The target is a CesT family type III secretion system chaperone from Oxalobacteraceae. The binder is a nanobody, and residue numbers run sequentially along each chain as shown.

Target sequence: MPKNIRLLLETRGVSVRECLRTDGRYSLAYDGGRLDVYPLAGGRLVLETMLAELPTETSQRRVMLESALRYSTSQMKIRQDTLAQTPAADALVLQCELDSTASLLDMEASVSQFLNAAERWRRVLRPTQKSESVPWQR

Starting nanobody: QVQLVESGGGLVQAGGSLRLSCAASGITGPFASMAWYRQDPGKQRALVARIISNGRTLYDDSVKGRFTISRDNAKNTVHLQMNSLKPEDTAVYYCNAIPRGDLGGYWGQGTQVTVSS

The two are predicted to dock like this:
């Protein structure tokens, strides 16, 4: 288990055992949802959070996916986050990779940037709610 | 309802000192950690110092030896003693308080620190 994940959990007052799921992911709740953290081969970590459930109605589903594609394209030069669809839950998730050897300060910064990006995604994906405020200015 | 109120910012000459304070209200349990972040124009907030409920402290390298974070659990208050201030320390400083198990926690409205040369 990477040292930076352990330290991150310690600053939130939780242990590995409290956060470790049976699928090997570490999962933390927060006001905007849940953050999953899990390792990849080669010393990389993945951050993942759910953005939205995909609608079951075909027209609404298509509109959401088209909006997601357009926004994803606009963000390619700004961030290296990946939009993905869950195979089991019919939801859109945001992912990014971190170096597991990053300092705690860098990891906290990366997590903060990732969660701010996720909030921007959630606003884009909500068909009836649009925020005029920028998340990183709170 | 949790509220964080920062105080102690202001204008100070280089080499001077300031003491920032942040009082939290609206929660009865202790926070897992409390911290100070800074934000420069056009940038994201950056961690300056954090104090964990077990007493461990973390500092950005640029402030080690000059800043000291402390907390008063009885008053749910965190302080940042800022000594030997430099113009580079000029920023808006935000208080952060993280309840147990929370990822991001609560944020104050920020207090301006300006260090003149």

The structures and the binding effects described here are all computed predictions; none has been measured in a laboratory.

### Variant 1: A32K

The starting nanobody is the first template. Its Ala32, in CDR1, rests against the target's Arg12. The substitution A32K swaps that small, neutral side chain for a long, positively charged one.

The variant is predicted to bind more weakly, so the template stays as it is. The model doesn't settle on a reliable placement for the variant, which leaves no new contacts to read. Lys32 would bring both extra bulk and a second positive charge toward Arg12, and either could plausibly hurt.

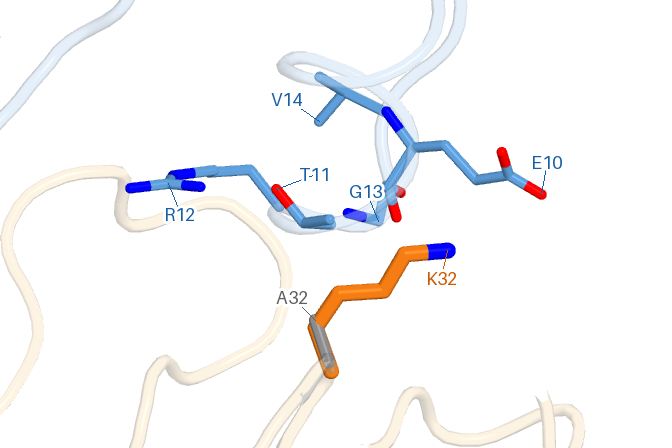
Close-up of A32K, with the old side chain in gray, the new one in orange and target residues, including Glu10, Thr11 and Arg12, in blue. Here and below, any dashes link polar atoms that lie close in one sampled model; the description keeps to bonds found in a majority of the models.

### Variant 2: L58D

Leu58, in CDR2, makes a hydrophobic contact with the target's Leu104. L58D puts a short, negatively charged side chain there instead.

This variant ranks lower than the template and is not carried forward. Its pose is too uncertain to say what Asp58 touches. A likely cost is the lost hydrophobic contact, since a charged carboxylate is a poor partner for leucine.

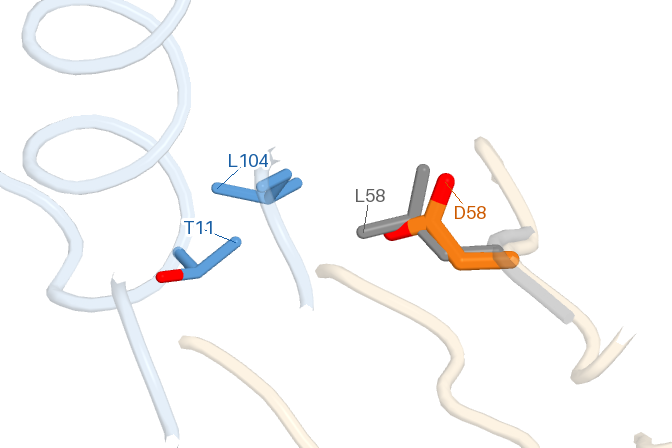
Close-up of L58D, with the target's Thr11 and Leu104.

### Variant 3: G101V

Gly101, in CDR3, has no side chain to offer, but its backbone hydrogen-bonds with the backbone of the target's Arg12. G101V keeps the backbone and adds a branched side chain.

The calculation disfavors the change, and the template keeps its glycine. No dependable contacts can be assigned to Val101. The added bulk may crowd a place where the two chains run close together.

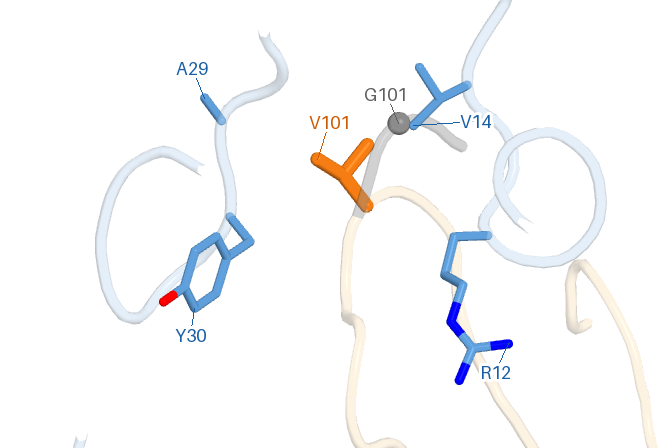
Close-up of G101V, with the target's Arg12, Val14, Ala29 and Tyr30.

### Variant 4: I98R

Ile98, also in CDR3, packs against the target's Arg12. I98R replaces a compact hydrophobic side chain with a long, positively charged one.

The variant is predicted to bind more weakly than the template, which remains unchanged. The predicted placement is again unreliable. Here the simplest inference is charge: Arg98 would sit near Arg12, and like charges repel.

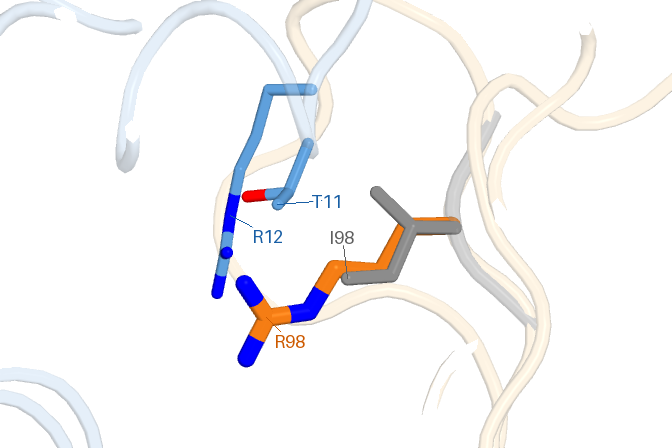
Close-up of I98R, with the target's Thr11 and Arg12.

### Variant 5: N54S, L58D and G104P

This variant makes three substitutions at once. Asn54, in CDR2, grazes the target's Glu10; Leu58 packs on Leu104, as before; and Gly104, in CDR3, has no lasting contact with the target. N54S shortens a polar side chain, L58D brings back the aspartate of the second variant, and G104P introduces a more rigid residue.

The combination ranks higher than the template, and all three substitutions are carried forward. None of the new residues holds a steady contact with the target. Instead, the whole binder shifts: Ile98 now also packs on Thr11, while Arg50 loses its salt bridge with Glu108 and Ile52 its packing on Thr11. These contacts don't explain the gain. L58D alone was disfavored, so its effect seems to depend on its companions, but the credit can't be divided among the three.

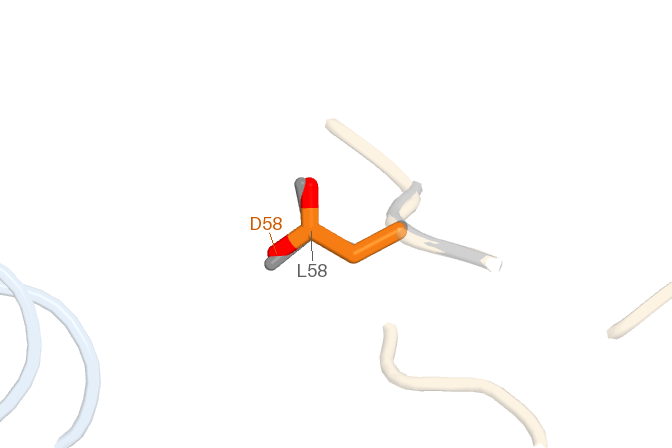
Close-up of L58D within the triple variant, where no target residue is close enough to be drawn.

### Variant 6: L103F

In the new template, Leu103 of CDR3 packs on the target's Tyr30 and Val111, and its backbone hydrogen-bonds to Arg12. L103F offers a larger, aromatic side chain to the same region.

The variant is predicted to bind more weakly, so Leu103 stays. Yet Phe103 appears well buried, packing on Leu8, Arg12, Leu28, Leu35, Val111 and Leu115, with the backbone hydrogen bond to Arg12 intact. Elsewhere, Ile98 gives up its packing on Thr11. That loss may contribute, but the contacts don't really account for the result.

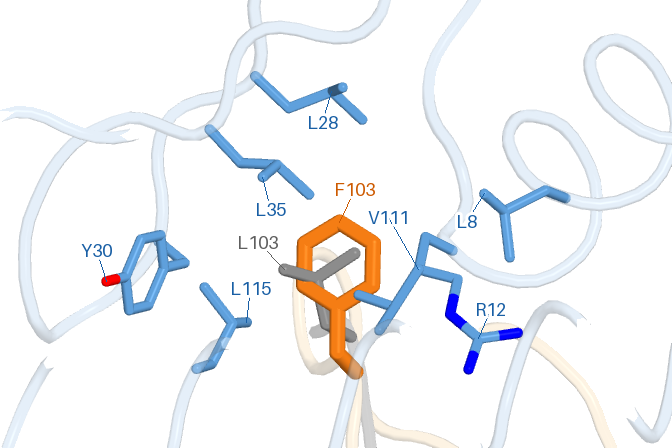
Close-up of L103F, with target residues including Leu8, Arg12, Tyr30, Val111 and Leu115.

### Variant 7: R56Y

Arg56, in CDR2, forms a salt bridge with the target's Glu10. R56Y trades its positive charge for a neutral aromatic ring.

The calculation strongly disfavors this variant, and the template keeps Arg56. The model gives no trustworthy position for Tyr56. The probable reason is the missing charge: tyrosine can still form hydrogen bonds, but it can't replace a salt bridge with glutamate.

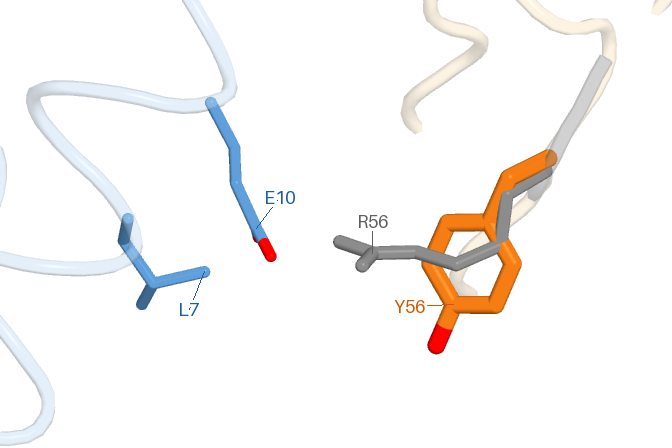
Close-up of R56Y, with the target's Leu7 and Glu10.

### Variant 8: A32L

Ala32 still sits against the target's Arg12. A32L enlarges the side chain without adding charge, so it helps separate the two explanations left open by A32K.

The variant ranks far lower than the template, which is left alone. No confident contacts emerge for Leu32. Because an uncharged residue also fares badly, limited space around position 32 is a reasonable inference for both variants.

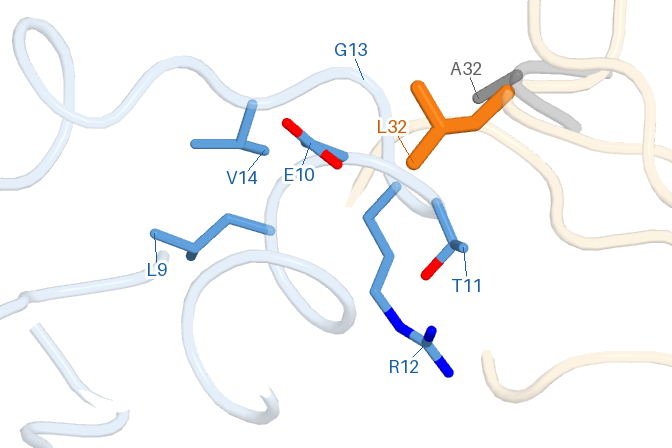
Close-up of A32L, with target residues including Glu10, Thr11, Arg12 and Gly13.

### Variant 9: P99R, G101V and G105Y

All three positions lie in CDR3 and face the target's Arg12. Pro99 and Gly105 make only marginal contact with it, while Gly101 shares the backbone-to-backbone hydrogen bond. P99R adds positive charge, G101V adds a branched side chain, and G105Y adds a large aromatic one.

Together they are predicted to bind far more weakly, and none is adopted. The interface can't be modeled with confidence. Extra bulk, along with a positive charge near Arg12, may be too much for this tight stretch, though the variant doesn't show which substitution does the most harm.

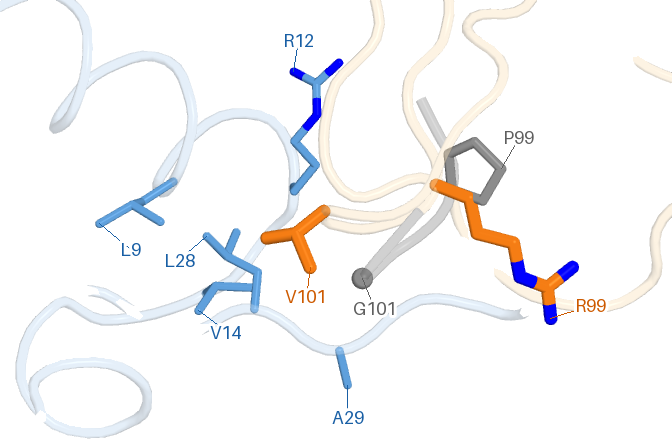
Close-up of G101V and P99R, with target residues including Arg12, Val14 and Leu28.

### Variant 10: I52K, R56H and D102L

Ile52, in CDR2, lightly touches the target's Glu10; Arg56 holds its salt bridge with the same residue; and Asp102, in CDR3, hydrogen-bonds to Arg12 through its backbone. I52K adds a positive charge, R56H substitutes a ring that is mostly neutral at physiological pH, and D102L replaces an acid with a hydrophobic residue.

The variant ranks far below the template, which doesn't change. No new contacts can be read with confidence. Weakening the charge pair at position 56 is a plausible contributor, in line with R56Y, but the three effects can't be separated.

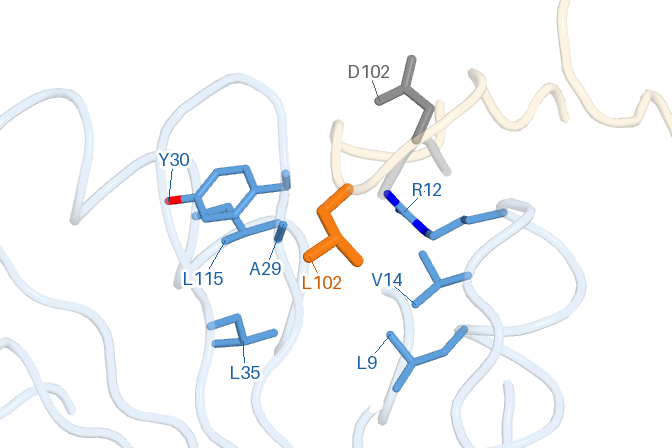
Close-up of D102L, with target residues including Arg12, Tyr30 and Leu115.

### Variant 11: G105D

Gly105, in CDR3, just brushes the target's Arg12. G105D adds a negatively charged side chain, which might look like a natural partner for that arginine.

The calculation disfavors it by a wide margin, and Gly105 is retained. The predicted pose is not dependable, so no Asp105 contact with Arg12 can be claimed. The target's Glu108 is also nearby, and repulsion between the two acids is one possible reason.

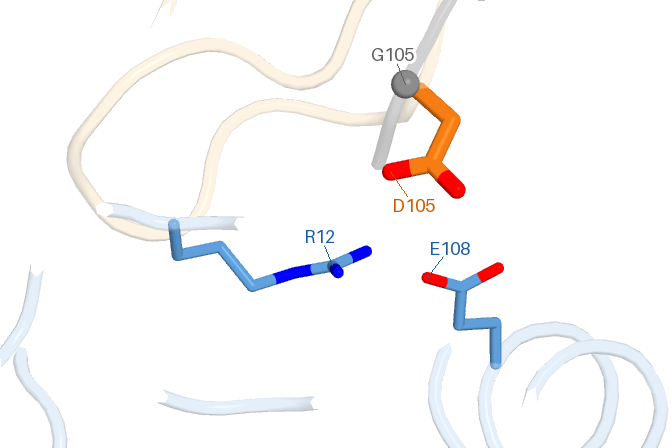
Close-up of G105D, with the target's Arg12 and Glu108.

### Variant 12: I52V, R100Y and L103Y

Ile52 makes slight contact with the target's Glu10. Arg100, in CDR3, uses its side chain to hydrogen-bond to the backbone of Gly13. Leu103 packs on Tyr30 and Val111 while its backbone bonds to Arg12. I52V trims a side chain slightly, R100Y removes a positive charge, and L103Y adds a polar aromatic ring.

This variant is predicted to bind much more weakly, so the template stands. None of the new side chains has a reliable placement. Tyr103 would bring a hydroxyl group into a largely hydrophobic area, which may be costly, but the combination doesn't isolate that effect.

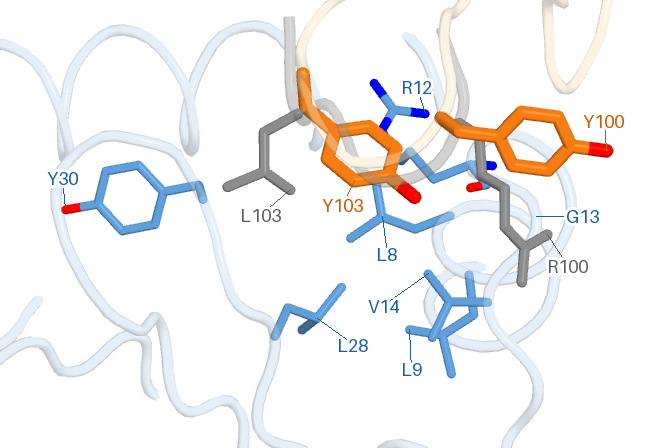
Close-up of L103Y and R100Y, with target residues including Leu8, Arg12, Gly13 and Tyr30.

### Variant 13: A32W

Position 32 is tested again, with Ala32 still packed on the target's Arg12. A32W introduces the largest natural side chain, a flat aromatic one that could in principle stack on an arginine.

The variant ranks far lower, and alanine stays in the template. No such stacking can be confirmed, because the pose is uncertain. The result fits the earlier inference that there is little room here.

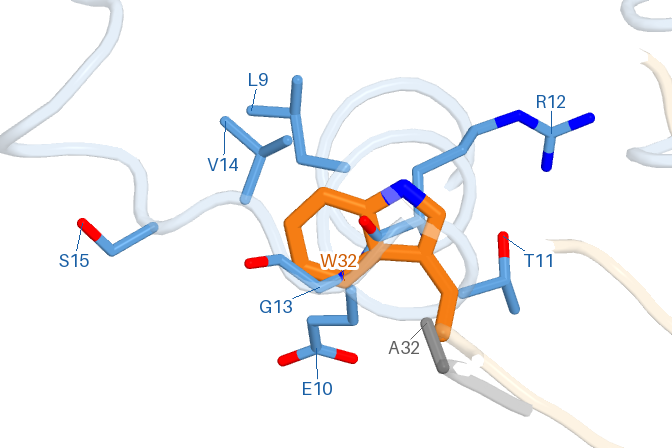
Close-up of A32W, with target residues including Glu10, Thr11, Arg12 and Val14.

### Variant 14: S33T, R50K and G101V

Ser33, in CDR1, packs on the target's Thr11 and uses its side chain to hydrogen-bond to that residue's backbone. Arg50, in CDR2, also packs on Thr11, and Gly101 keeps its backbone pairing with Arg12. S33T adds a methyl group but preserves the hydroxyl, R50K preserves the charge in a differently shaped side chain, and G101V adds bulk.

The calculation strongly disfavors the set, and nothing is carried forward. The new contacts can't be resolved. G101V was unfavorable on its own and may be part of the problem, but the shares of the other two remain unknown.

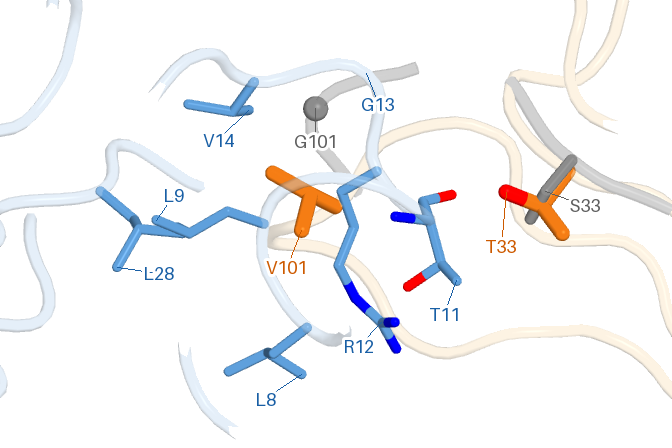
Close-up of G101V and S33T, with target residues including Thr11, Arg12 and Gly13.

### Variant 15: S33A

Ser33 is now changed alone. S33A removes the hydroxyl that hydrogen-bonds to the backbone of the target's Thr11, while leaving a side chain of similar size.

The variant is predicted to bind far more weakly, and the template keeps its serine. The model offers no confident pose for Ala33. Since little but the hydroxyl is lost, the missing hydrogen bond is the likeliest explanation.

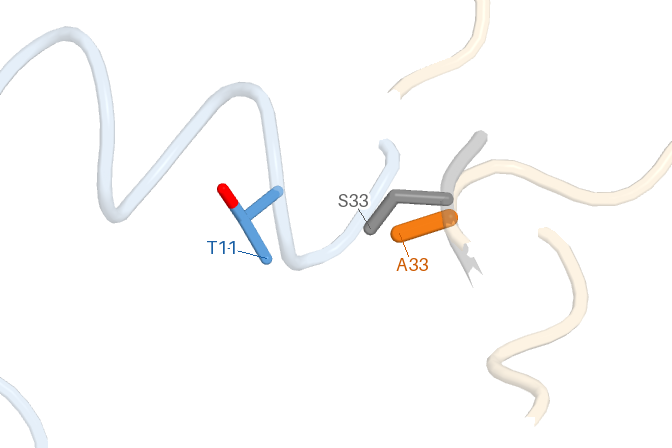
Close-up of S33A, with the target's Thr11.

### Variant 16: D102A

Asp102, in CDR3, hydrogen-bonds to the target's Arg12 through its backbone; its side chain has no recorded role at the interface. D102A removes the acidic group and leaves a small, neutral residue.

The variant ranks higher than the template, so Ala102 is carried forward. The backbone hydrogen bond to Arg12 survives, as expected when only the side chain changes. No new contact explains the improvement.

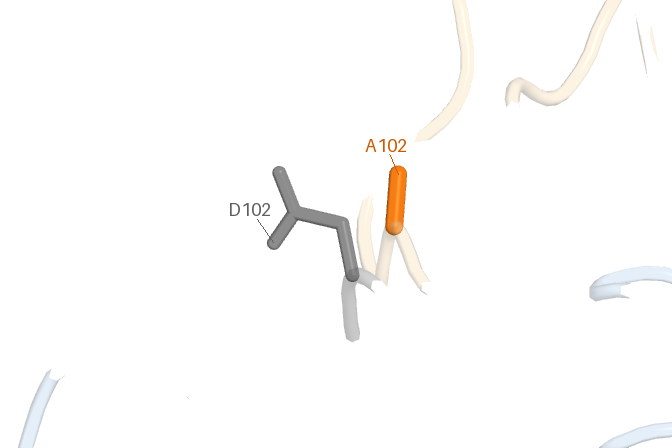
Close-up of D102A, where no target residue is close enough to be drawn.

### Variant 17: L103F

L103F returns, this time beside Ala102 instead of Asp102. In the current template, Leu103 packs on the target's Val111, and its backbone hydrogen-bonds to Arg12.

Now the substitution is favored by the calculation, and Phe103 joins the template. It packs on Leu8, Arg12, Leu28, Val111, Ser112 and Leu115, and its backbone hydrogen bond moves to Ser112. Nearby, Pro104 packs on Glu108, and the backbone of Gly105 hydrogen-bonds to the same residue. A large aromatic ring suits this mostly hydrophobic surface, but it packed widely in the earlier attempt too. The added contacts with Glu108 may therefore matter as well.

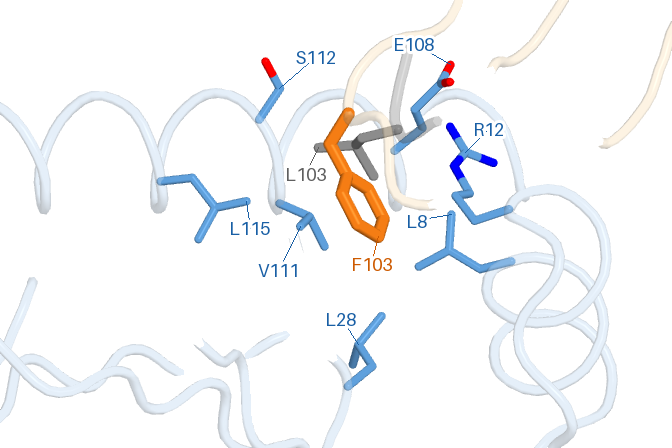
Close-up of L103F, with target residues including Leu8, Arg12, Glu108, Val111 and Ser112.

### The final design

The last template is the best overall. It carries N54S, L58D, D102A, L103F and G104P, and is predicted to bind far more tightly than the starting nanobody, with moderate confidence in the modeled interface.

Final nanobody: QVQLVESGGGLVQAGGSLRLSCAASGITGPFASMAWYRQDPGKQRALVARIISSGRTDYDDSVKGRFTISRDNAKNTVHLQMNSLKPEDTAVYYCNAIPRGAFPGYWGQGTQVTVSS

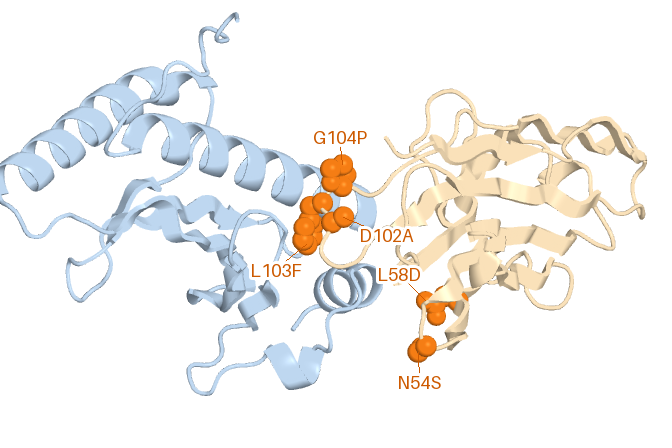
The whole final complex, with the target in pale blue, the binder in pale orange and the side chains that differ from the start shown as orange spheres.

### What this target wants from a binder

The predictions favor a CDR3 that lies close to the target's Arg12 and places a large hydrophobic residue at position 103, over the patch formed by Leu8, Leu28, Val111 and Leu115. Phenylalanine is best there in the final setting, but the same change was disfavored while Asp102 was present, so neighboring residues matter. Tyrosine at 103 was tried only in a losing combination.

Around that anchor, small residues do best. Every larger side chain tried at position 32 was disfavored, whether charged, aliphatic or aromatic. Gly101 and Gly105 also look worth keeping, since valine at 101 and aspartate at 105 each lowered the ranking on their own. At position 98, a hydrophobic residue is preferred to an arginine facing Arg12.

Polar contacts need more exact matches. Position 33 calls for a hydroxyl that can reach the backbone of Thr11; serine does this, while threonine remains untested alone. Position 56 calls for a positive charge opposite Glu10. Arg100, which bonds to the backbone of Gly13, is sensible to keep, though its replacement was never tested in isolation.

Other lessons depend on context. Alanine is favored over aspartate at position 102, for reasons the contacts don't reveal. Aspartate at 58 was disfavored alone yet belongs to a favored trio, so it is best treated as part of that set.